# Tuning a minibinder against a CcdB family protein

The surface this binder covers combines a strand, neighbouring loops and a short stretch of helix, with oily and aromatic side chains lying beside charged ones. It belongs to a CcdB family protein from *Sphingomonas* sp., and the 80-residue minibinder meets it mainly through its first two helices. None of these designs was made or assayed; both structures and outcomes are computed.

Target sequence: MAQFDAVKLRSGEFVVVLQSDLVDYLPTRLVAPLVPIDEAPSKVDRLNPIVTIDGRQYLIAVHLAATVPARQIGPTEMMLRDYDFMIKAALDILISGF

Starting design: MDEELQIIIVEFIEQLRKRGVSSAEIRKMGQFLYRLFLRFEEKGIDEEKMREIKKESSRFKKGEISPEEFLKAVKRIVDS

Predicted starting complex, target first:
């Protein structure tokens, strides 16, 4: 499992891993939910990037980022590193503002 | 970012992946397009320019222009 991988938690929740690979020795992982675009709020902006996974569009709910135990992370469904610039920009908004 | 602009970026990335473009190039080109769209929003989204960008996106998806030609066209529209 690597940074920006889309994974399923053991709870069944679909998330993207935000945790840097440099700190993957930690017992926790920072993740954000992947919400299907048809279930998302009507507002989509830079805080909530859109990505495509297997032909379906998802919103990354960066504002709902949380930590989970590392053992809750399942196998990688898709690597989202091609979208890293959008995800990092969203994190910058959340952490540092505009 | 405007939803239509984000969808154009997503579709651009998807097309590059389908065409076998390397991850490094995809991220470079994607970031360039993202920066152009940030500038476009700062200037206030002109509806005519948005229509022009959508037209160029359609041409790109159909293979009528290259990724590089698409980015140049978008830059011209945004900067005009």
């Amino acid at each position: 499992m690597a940074q920006f991988d889309a994974v399923k938690l053991r709870s069944g929740e679909f998330v993207v891993v935000l945790q840097s690979d440099l700190v993957d020795y930690l017992p926790t992982r920072l993740v954000a939910p992947l919400v299907p675009i048809d279930e998302a709020p009507s507002k989509v902006d830079r805080l909530n990037p859109i990505v495509t996974i297997d032909g379906r569009q998802y919103l990354i709910a960066v504002h709902l980022a949380a930590t989970v135990p590392a053992r809750q992370i399942g196998p990688t469904e898709m690597m989202l590193r091609d979208y890293d610039f959008m995800i990092k920009a969203a994190l910058d908004i959340l952490i540092s503002g505009f | 970012m405007d939803e239509e602009l984000q969808i154009i970026i997503v579709e651009f990335i998807e097309q590059l992946r389908k065409r076998g473009v390397s991850s490094a190039e995809i991220r470079k080109m994607g970031q360039f397009l993202y920066r152009l769209f940030l500038r476009f929003e700062e200037k206030g989204i002109d509806e005519e320019k948005m229509r022009e960008i959508k037209k160029e996106s359609s041409r790109f998806k159909k293979g009528e222009i290259s990724p590089e030609e698409f980015l140049k066209a978008v830059k011209r529209i945004v900067d005009s």

In each round, a script made one swap in the current lead, the design with the strongest predicted binding up to that point.

## Round 1: Arg17Ile

Arg17, on the binder's first helix, formed a salt bridge with the target's Asp82. Swapping it for isoleucine gave a far poorer predicted binder, and the starting design remained the lead. The variant could not be placed reliably on the target. A short, uncharged side chain cannot pair with aspartate, which probably explains the loss.

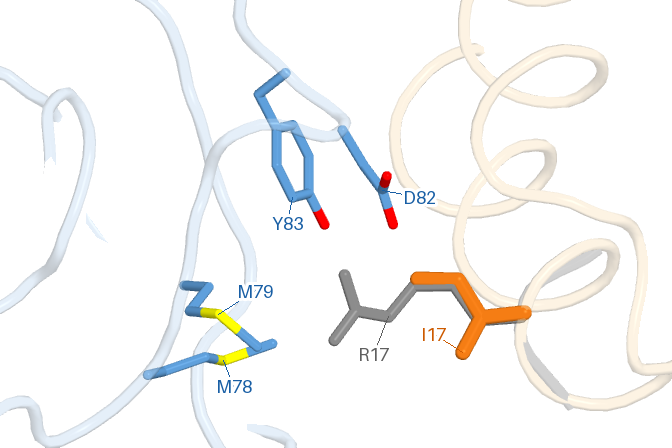
Arg17Ile overlaid on the earlier pose near target Met78, Met79, Asp82 and Tyr83, with the old side chain gray, the new one orange and target residues blue. Only one of the repeated predictions is pictured each time, with dashes for its possible hydrogen bonds; some don't hold up in repeat predictions, and the text doesn't count them.

## Round 2: Ile13Val

One helical turn away, the binder's Ile13 rested against the target's Tyr83 and Phe85. Trimming it to valine was predicted to be helpful, and this variant became the current lead.

Valine kept both aromatic partners, and contacts appeared elsewhere: binder Gln6, Val10 and Arg27 now lay against target Met86, Tyr83 and Asp84, respectively. Removing one carbon may have let the helices settle closer.

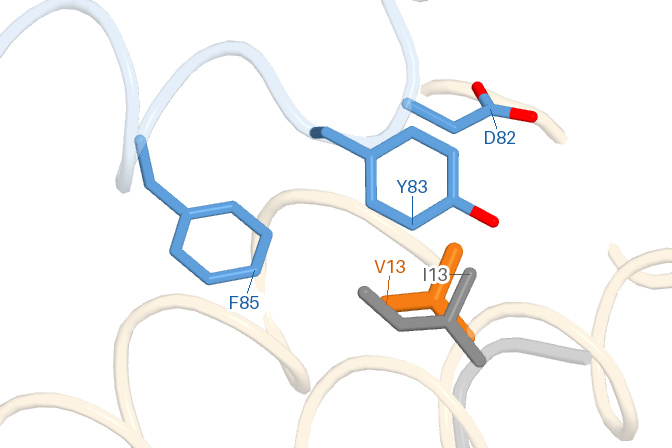
Ile13Val beside target Asp82, Tyr83 and Phe85.

## Round 3: Gly30Glu

Gly30, on the binder's second helix, only grazed the target's Phe85. Glutamate here was expected to reduce affinity sharply and was dropped. No dependable binding arrangement emerged. Glycine has no side chain, so it plausibly leaves room for the phenylalanine ring that glutamate would crowd.

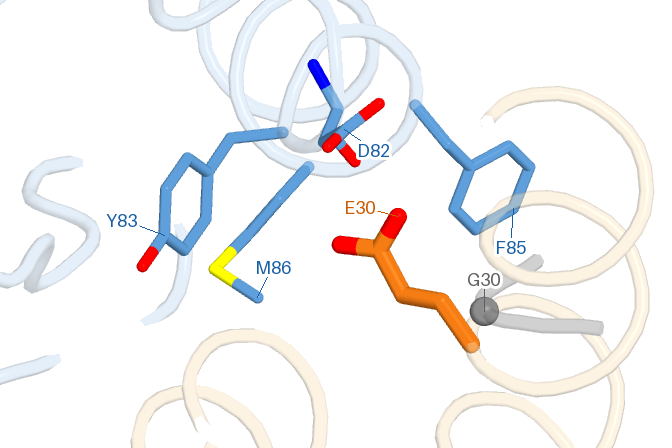
Gly30Glu with target Asp82, Tyr83, Phe85 and Met86.

## Round 4: Ile9Val

The binder's Ile9 touched target Phe85 from the first helix. Shortening it to valine was predicted to be harmless but brought no gain, so isoleucine stayed. Valine still reached the ring, suggesting that either branched, oily residue can serve here.

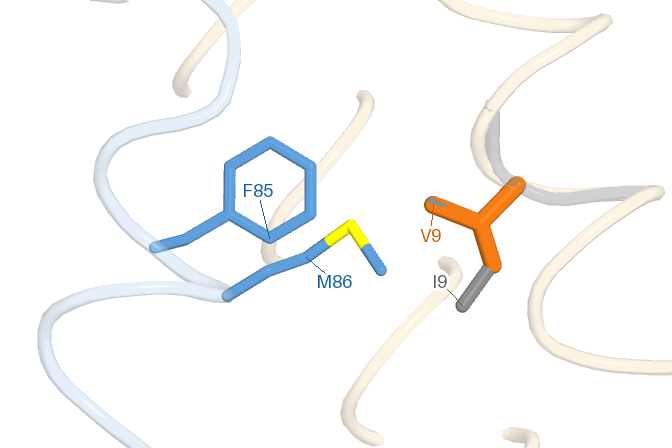
Ile9Val next to target Phe85 and Met86.

## Round 5: Asp2Gly

Asp2 sat in the loop at the binder's N-terminus, without any lasting contact with the target. With glycine in its place, the design was a better predicted binder and took over as the current lead, carrying Val13 along.

Gly2 just brushed target Val44, while binder Val10 picked up target Val51. These small changes do not clearly explain the gain, though a more flexible or less acidic chain end might help the first helix seat itself.

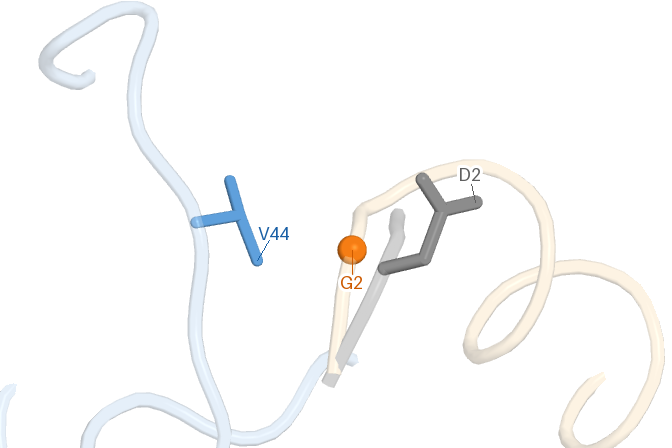
Asp2Gly near target Val44.

## Round 6: Arg17Glu

In the current lead, Arg17 lay against target Asp82 and formed a salt bridge with it. Reversing its charge with glutamate was predicted to be very harmful, and arginine was kept. The variant had no trustworthy position on the target. Two neighbouring carboxylates would repel, but since neutral isoleucine also fared badly, the shared problem was probably the missing salt bridge.

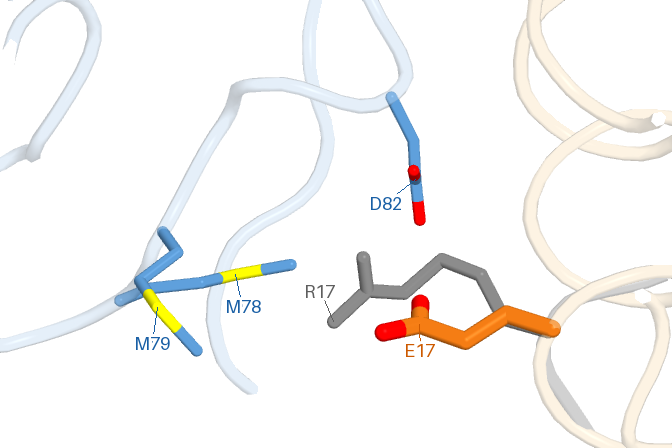
Arg17Glu superimposed on the earlier pose, with target Met78, Met79 and Asp82.

## Round 7: Gln6Arg

From the first helix, binder Gln6 hydrogen-bonded to the backbone of target Asp45 and Ile50 and nestled against Ile50 and Met86. The arginine version was a much poorer predicted binder and was set aside.

Its placement was too uncertain to read contacts from. Glutamine's amide can both donate and accept hydrogen bonds, whereas arginine's larger head only donates, so it likely could not match the backbone groups here.

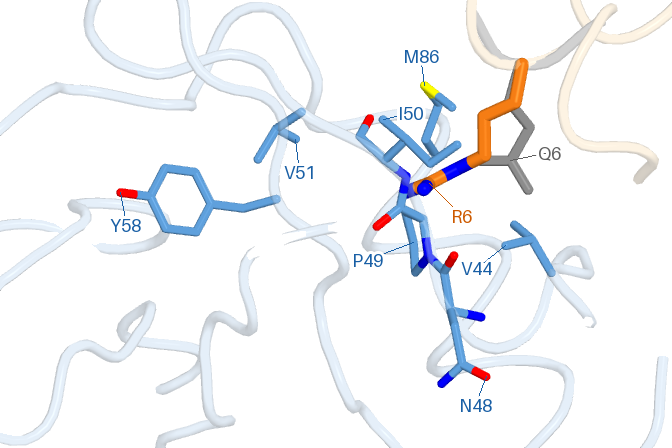
Gln6Arg laid over the earlier pose, among target residues including Val44, Asn48, Ile50 and Met86.

## Round 8: Arg27Met

Arg27, on the binder's second helix, stretched along target Arg81, Asp82 and Asp84. It formed a salt bridge with Asp84 but also came near the positive charge of Arg81. Methionine was expected to reduce affinity greatly, leaving the lead unchanged. No convincing complex resulted, which suggests that the salt bridge was worth more than any relief from repulsion.

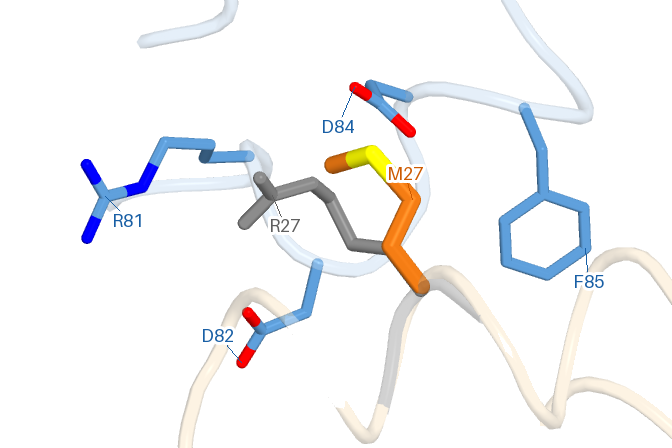
Arg27Met overlaid on the earlier pose beside target Arg81, Asp82, Asp84 and Phe85.

## Round 9: Val10Ser

Val10, in the middle of the binder's first helix, sat against target Ile50, Val51 and Tyr83. Serine was expected to enhance affinity by a large margin, and it joined Gly2 and Val13 in the current lead.

Ser10 kept those neighbours, added a hydrogen bond to target Thr52 and made another, through its own backbone, to Tyr83. Binder Ile7 also gained target Ile50 and Gln57, and binder Ile9 reached target Met86. The small hydroxyl-bearing side chain seems to have satisfied polar groups in an otherwise greasy patch while letting the helix lie closer.

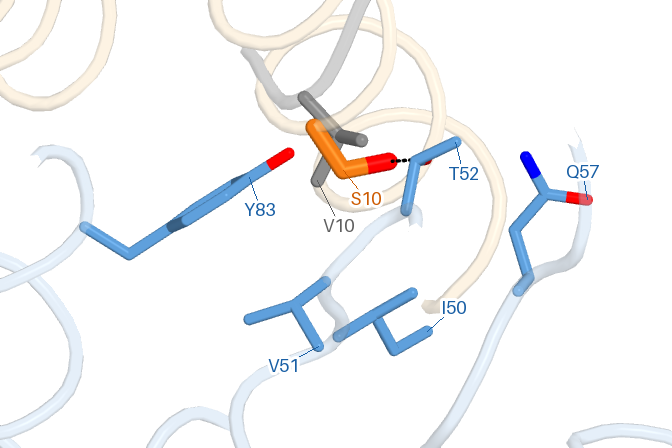
Val10Ser among target Ile50, Val51, Thr52, Gln57 and Tyr83.

## Round 10: Arg27Trp

Binder Arg27 still paired with target Asp84 and ran alongside Arg81 and Asp82. Tryptophan made for a far poorer predicted binder and was not adopted. As with methionine, the binding mode was left unresolved. Apparently neither a flexible oily chain nor a broad ring replaces a positive charge beside these aspartates.

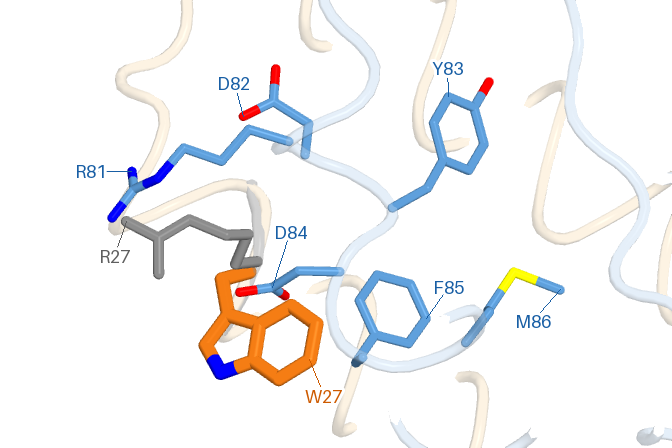
Arg27Trp placed on the earlier pose, with target residues Arg81 through Met86.

## Round 11: Val13Arg

The binder's Val13 now touched target Asp82 as well as Tyr83 and Phe85. Arginine at this position was predicted to be strongly harmful, so valine stayed.

Arg13 did form a salt bridge with Asp82 and a hydrogen bond to its backbone, and it kept Tyr83, but it gave up Phe85. Further off, binder Met1 lost target Arg46, binder Gln6 lost target Asp45 and Met86, and binder Glu14 came close to the like-charged target Asp54. The long side chain probably shifted the helix, costing more than its new bonds repaid.

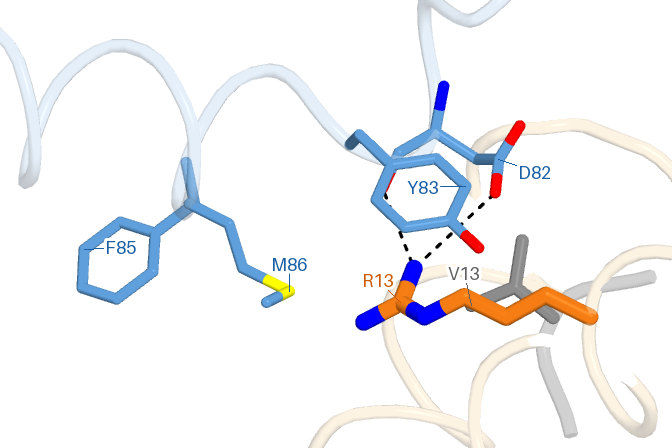
Val13Arg with target Asp82, Tyr83, Phe85 and Met86.

## Round 12: Glu11Ile

Glu11, on the binder's first helix, hydrogen-bonded to target Gln57. Isoleucine left the expected affinity about where it was, and the lead held. It skimmed target Thr52 and Gln57, while binder Ile7 gained target Ile37. The lost hydrogen bond may have been worth little, or the new contacts may have offset it.

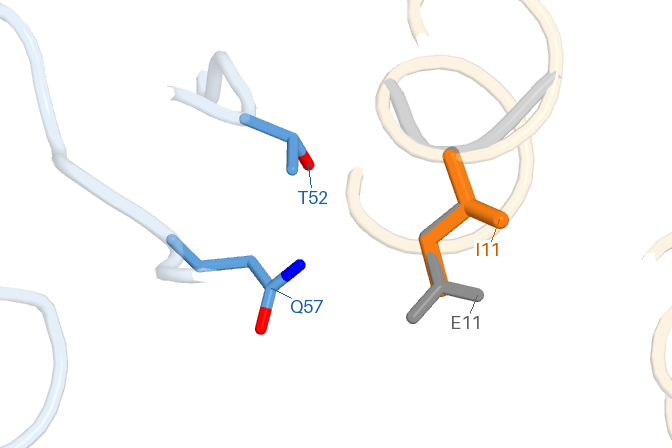
Glu11Ile beside target Thr52 and Gln57.

## Round 13: Ile7Ala

Ile7, also on the binder's first helix, leaned on target Ile50 and Gln57. Cutting it back to alanine produced a poorer predicted binder, which was discarded.

Ala7 lost Ile50 and scarcely reached Gln57. Binder Ser10 gained a hydrogen bond to the backbone of target Thr52 but no longer pressed against Tyr83, and binder Glu14 lost its bond to target Gly55. Alanine was likely too small to cover the oily Ile50.

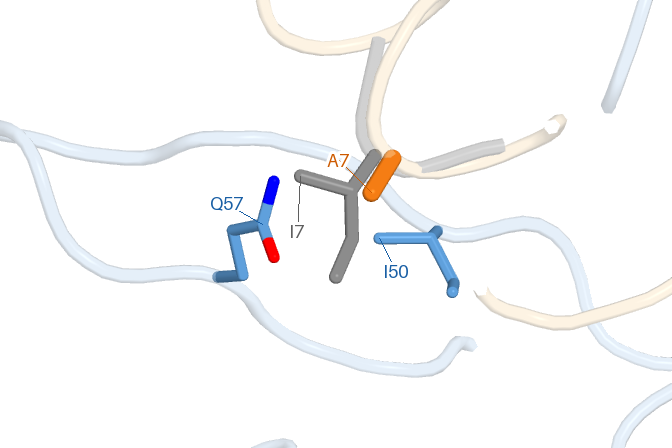
Ile7Ala near target Ile50 and Gln57.

## Round 14: Gly30Phe

Binder Gly30 still made only glancing contact with target Phe85. Phenylalanine was predicted to be very harmful, and glycine remained. The modelled complex was too uncertain to show whether the rings met. With a charged and an aromatic replacement both faring badly, lack of space is the simplest explanation.

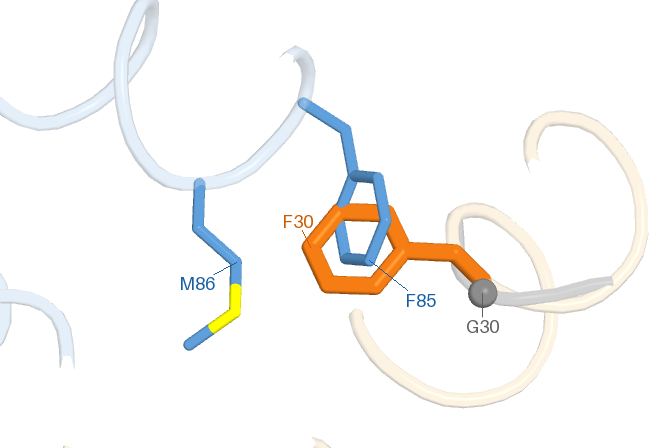
Gly30Phe with target Phe85 and Met86.

## Round 15: Glu3Met

At the start of the binder's first helix, Glu3 lay across target Ile37, Val44 and Ile50. The methionine variant was neither a better nor a poorer predicted binder and was not carried forward. Met3 covered the same residues, and binder Ile7 added target Ile37. Glutamate's carbon stem may already have supplied what this oily patch needed.

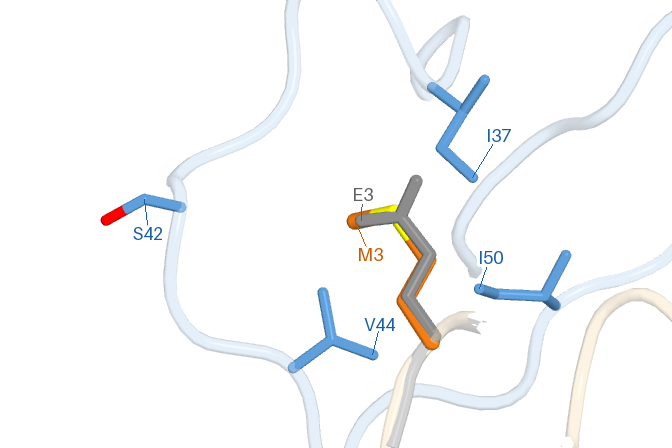
Glu3Met among target Ile37, Ser42, Val44 and Ile50.

## Round 16: Gln31Glu

Gln31, on the binder's second helix, flanked target Phe85. A swap to glutamate was predicted to be neutral, so the lead kept glutamine. Glu31 held the same contact, although binder Ile9 lost target Met86. The similar shapes of the two side chains probably mattered more than their charge.

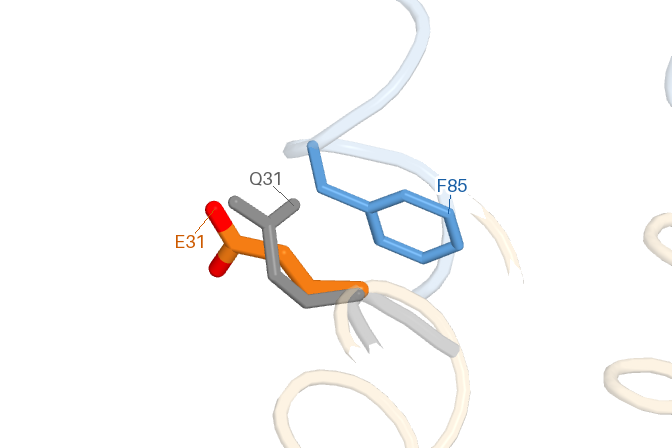
Gln31Glu next to target Phe85.

## Round 17: Ile7Leu

Binder Ile7, resting on target Ile50 and Gln57, was exchanged for its isomer leucine. Expected affinity hardly moved, and isoleucine stayed.

Leu7 kept both partners. Binder Ser10 and Glu14 gained hydrogen bonds to target Tyr83, while Ser10 slipped off target Ile50 and Val51, and binder Ile9 off target Met86. Taken with the alanine result, this suggests that oily bulk counts for more here than exact branching.

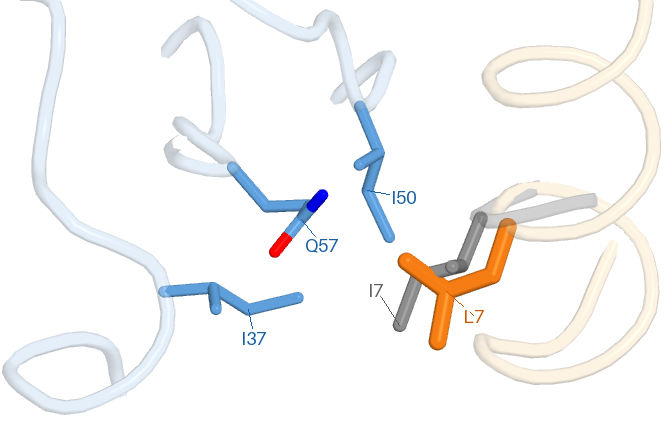
Ile7Leu beside target Ile37, Ile50 and Gln57.

## Round 18: Glu14Asp

Glu14, on the binder's first helix, touched target Thr52 and hydrogen-bonded to the backbone of Asp54 and Gly55. The shorter aspartate was predicted to be harmless, without displacing the lead. Asp14 kept Thr52 but lost those bonds, and binder Ser10 no longer rested on target Tyr83. The bonds apparently added little, perhaps because water can replace them.

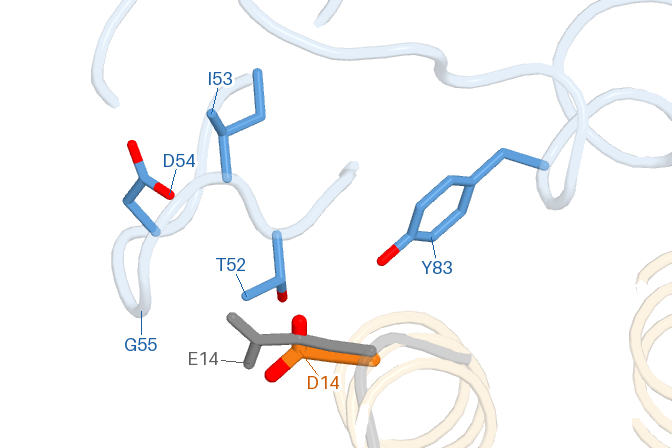
Glu14Asp with target Thr52, Ile53, Asp54, Gly55 and Tyr83.

## The final design

The best design overall came from round 9 and carried Asp2Gly, Val10Ser and Ile13Val. It was a far better predicted binder than the start, with a confidently modelled interface.

Final sequence: MGEELQIIISEFVEQLRKRGVSSAEIRKMGQFLYRLFLRFEEKGIDEEKMREIKKESSRFKKGEISPEEFLKAVKRIVDS

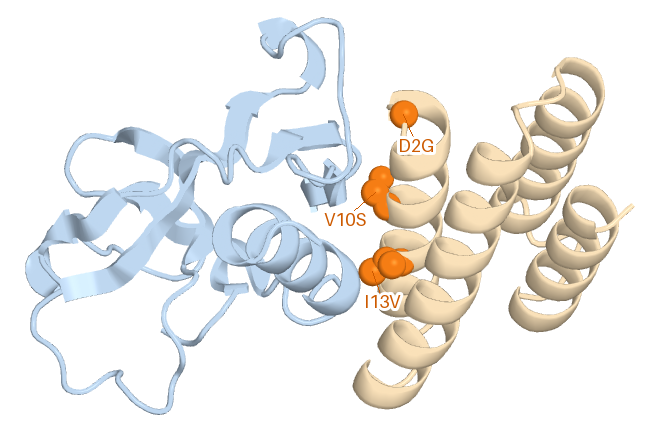
The final complex, with the target pale blue, the binder pale orange and the side chains changed from the start shown as orange spheres.

## What this target wants from a binder

The predictions favor compact residues where the binder meets the target's Tyr83 and Phe85: serine at position 10 to hydrogen-bond with target Thr52, valine at 13 against the rings, and glycine at 30. They also favor glycine over aspartate at position 2, for less obvious reasons.

Around that centre, they favor binder Arg17 and Arg27 paired with target Asp82 and Asp84, binder Gln6 bonded to the backbone of target Asp45 and Ile50, and isoleucine or leucine at position 7 to cover Ile50. Binder Tyr34 also spanned target Arg46, Phe85, Met86 and Ala89, though it was never varied. Binder positions 3, 9, 11, 14 and 31 each tolerated the one alternative tried.

The changes to avoid, by these predictions, are removing the positive charge at 17 or 27, shrinking 7 to alanine, putting arginine at 6 or 13, and adding bulk at 30.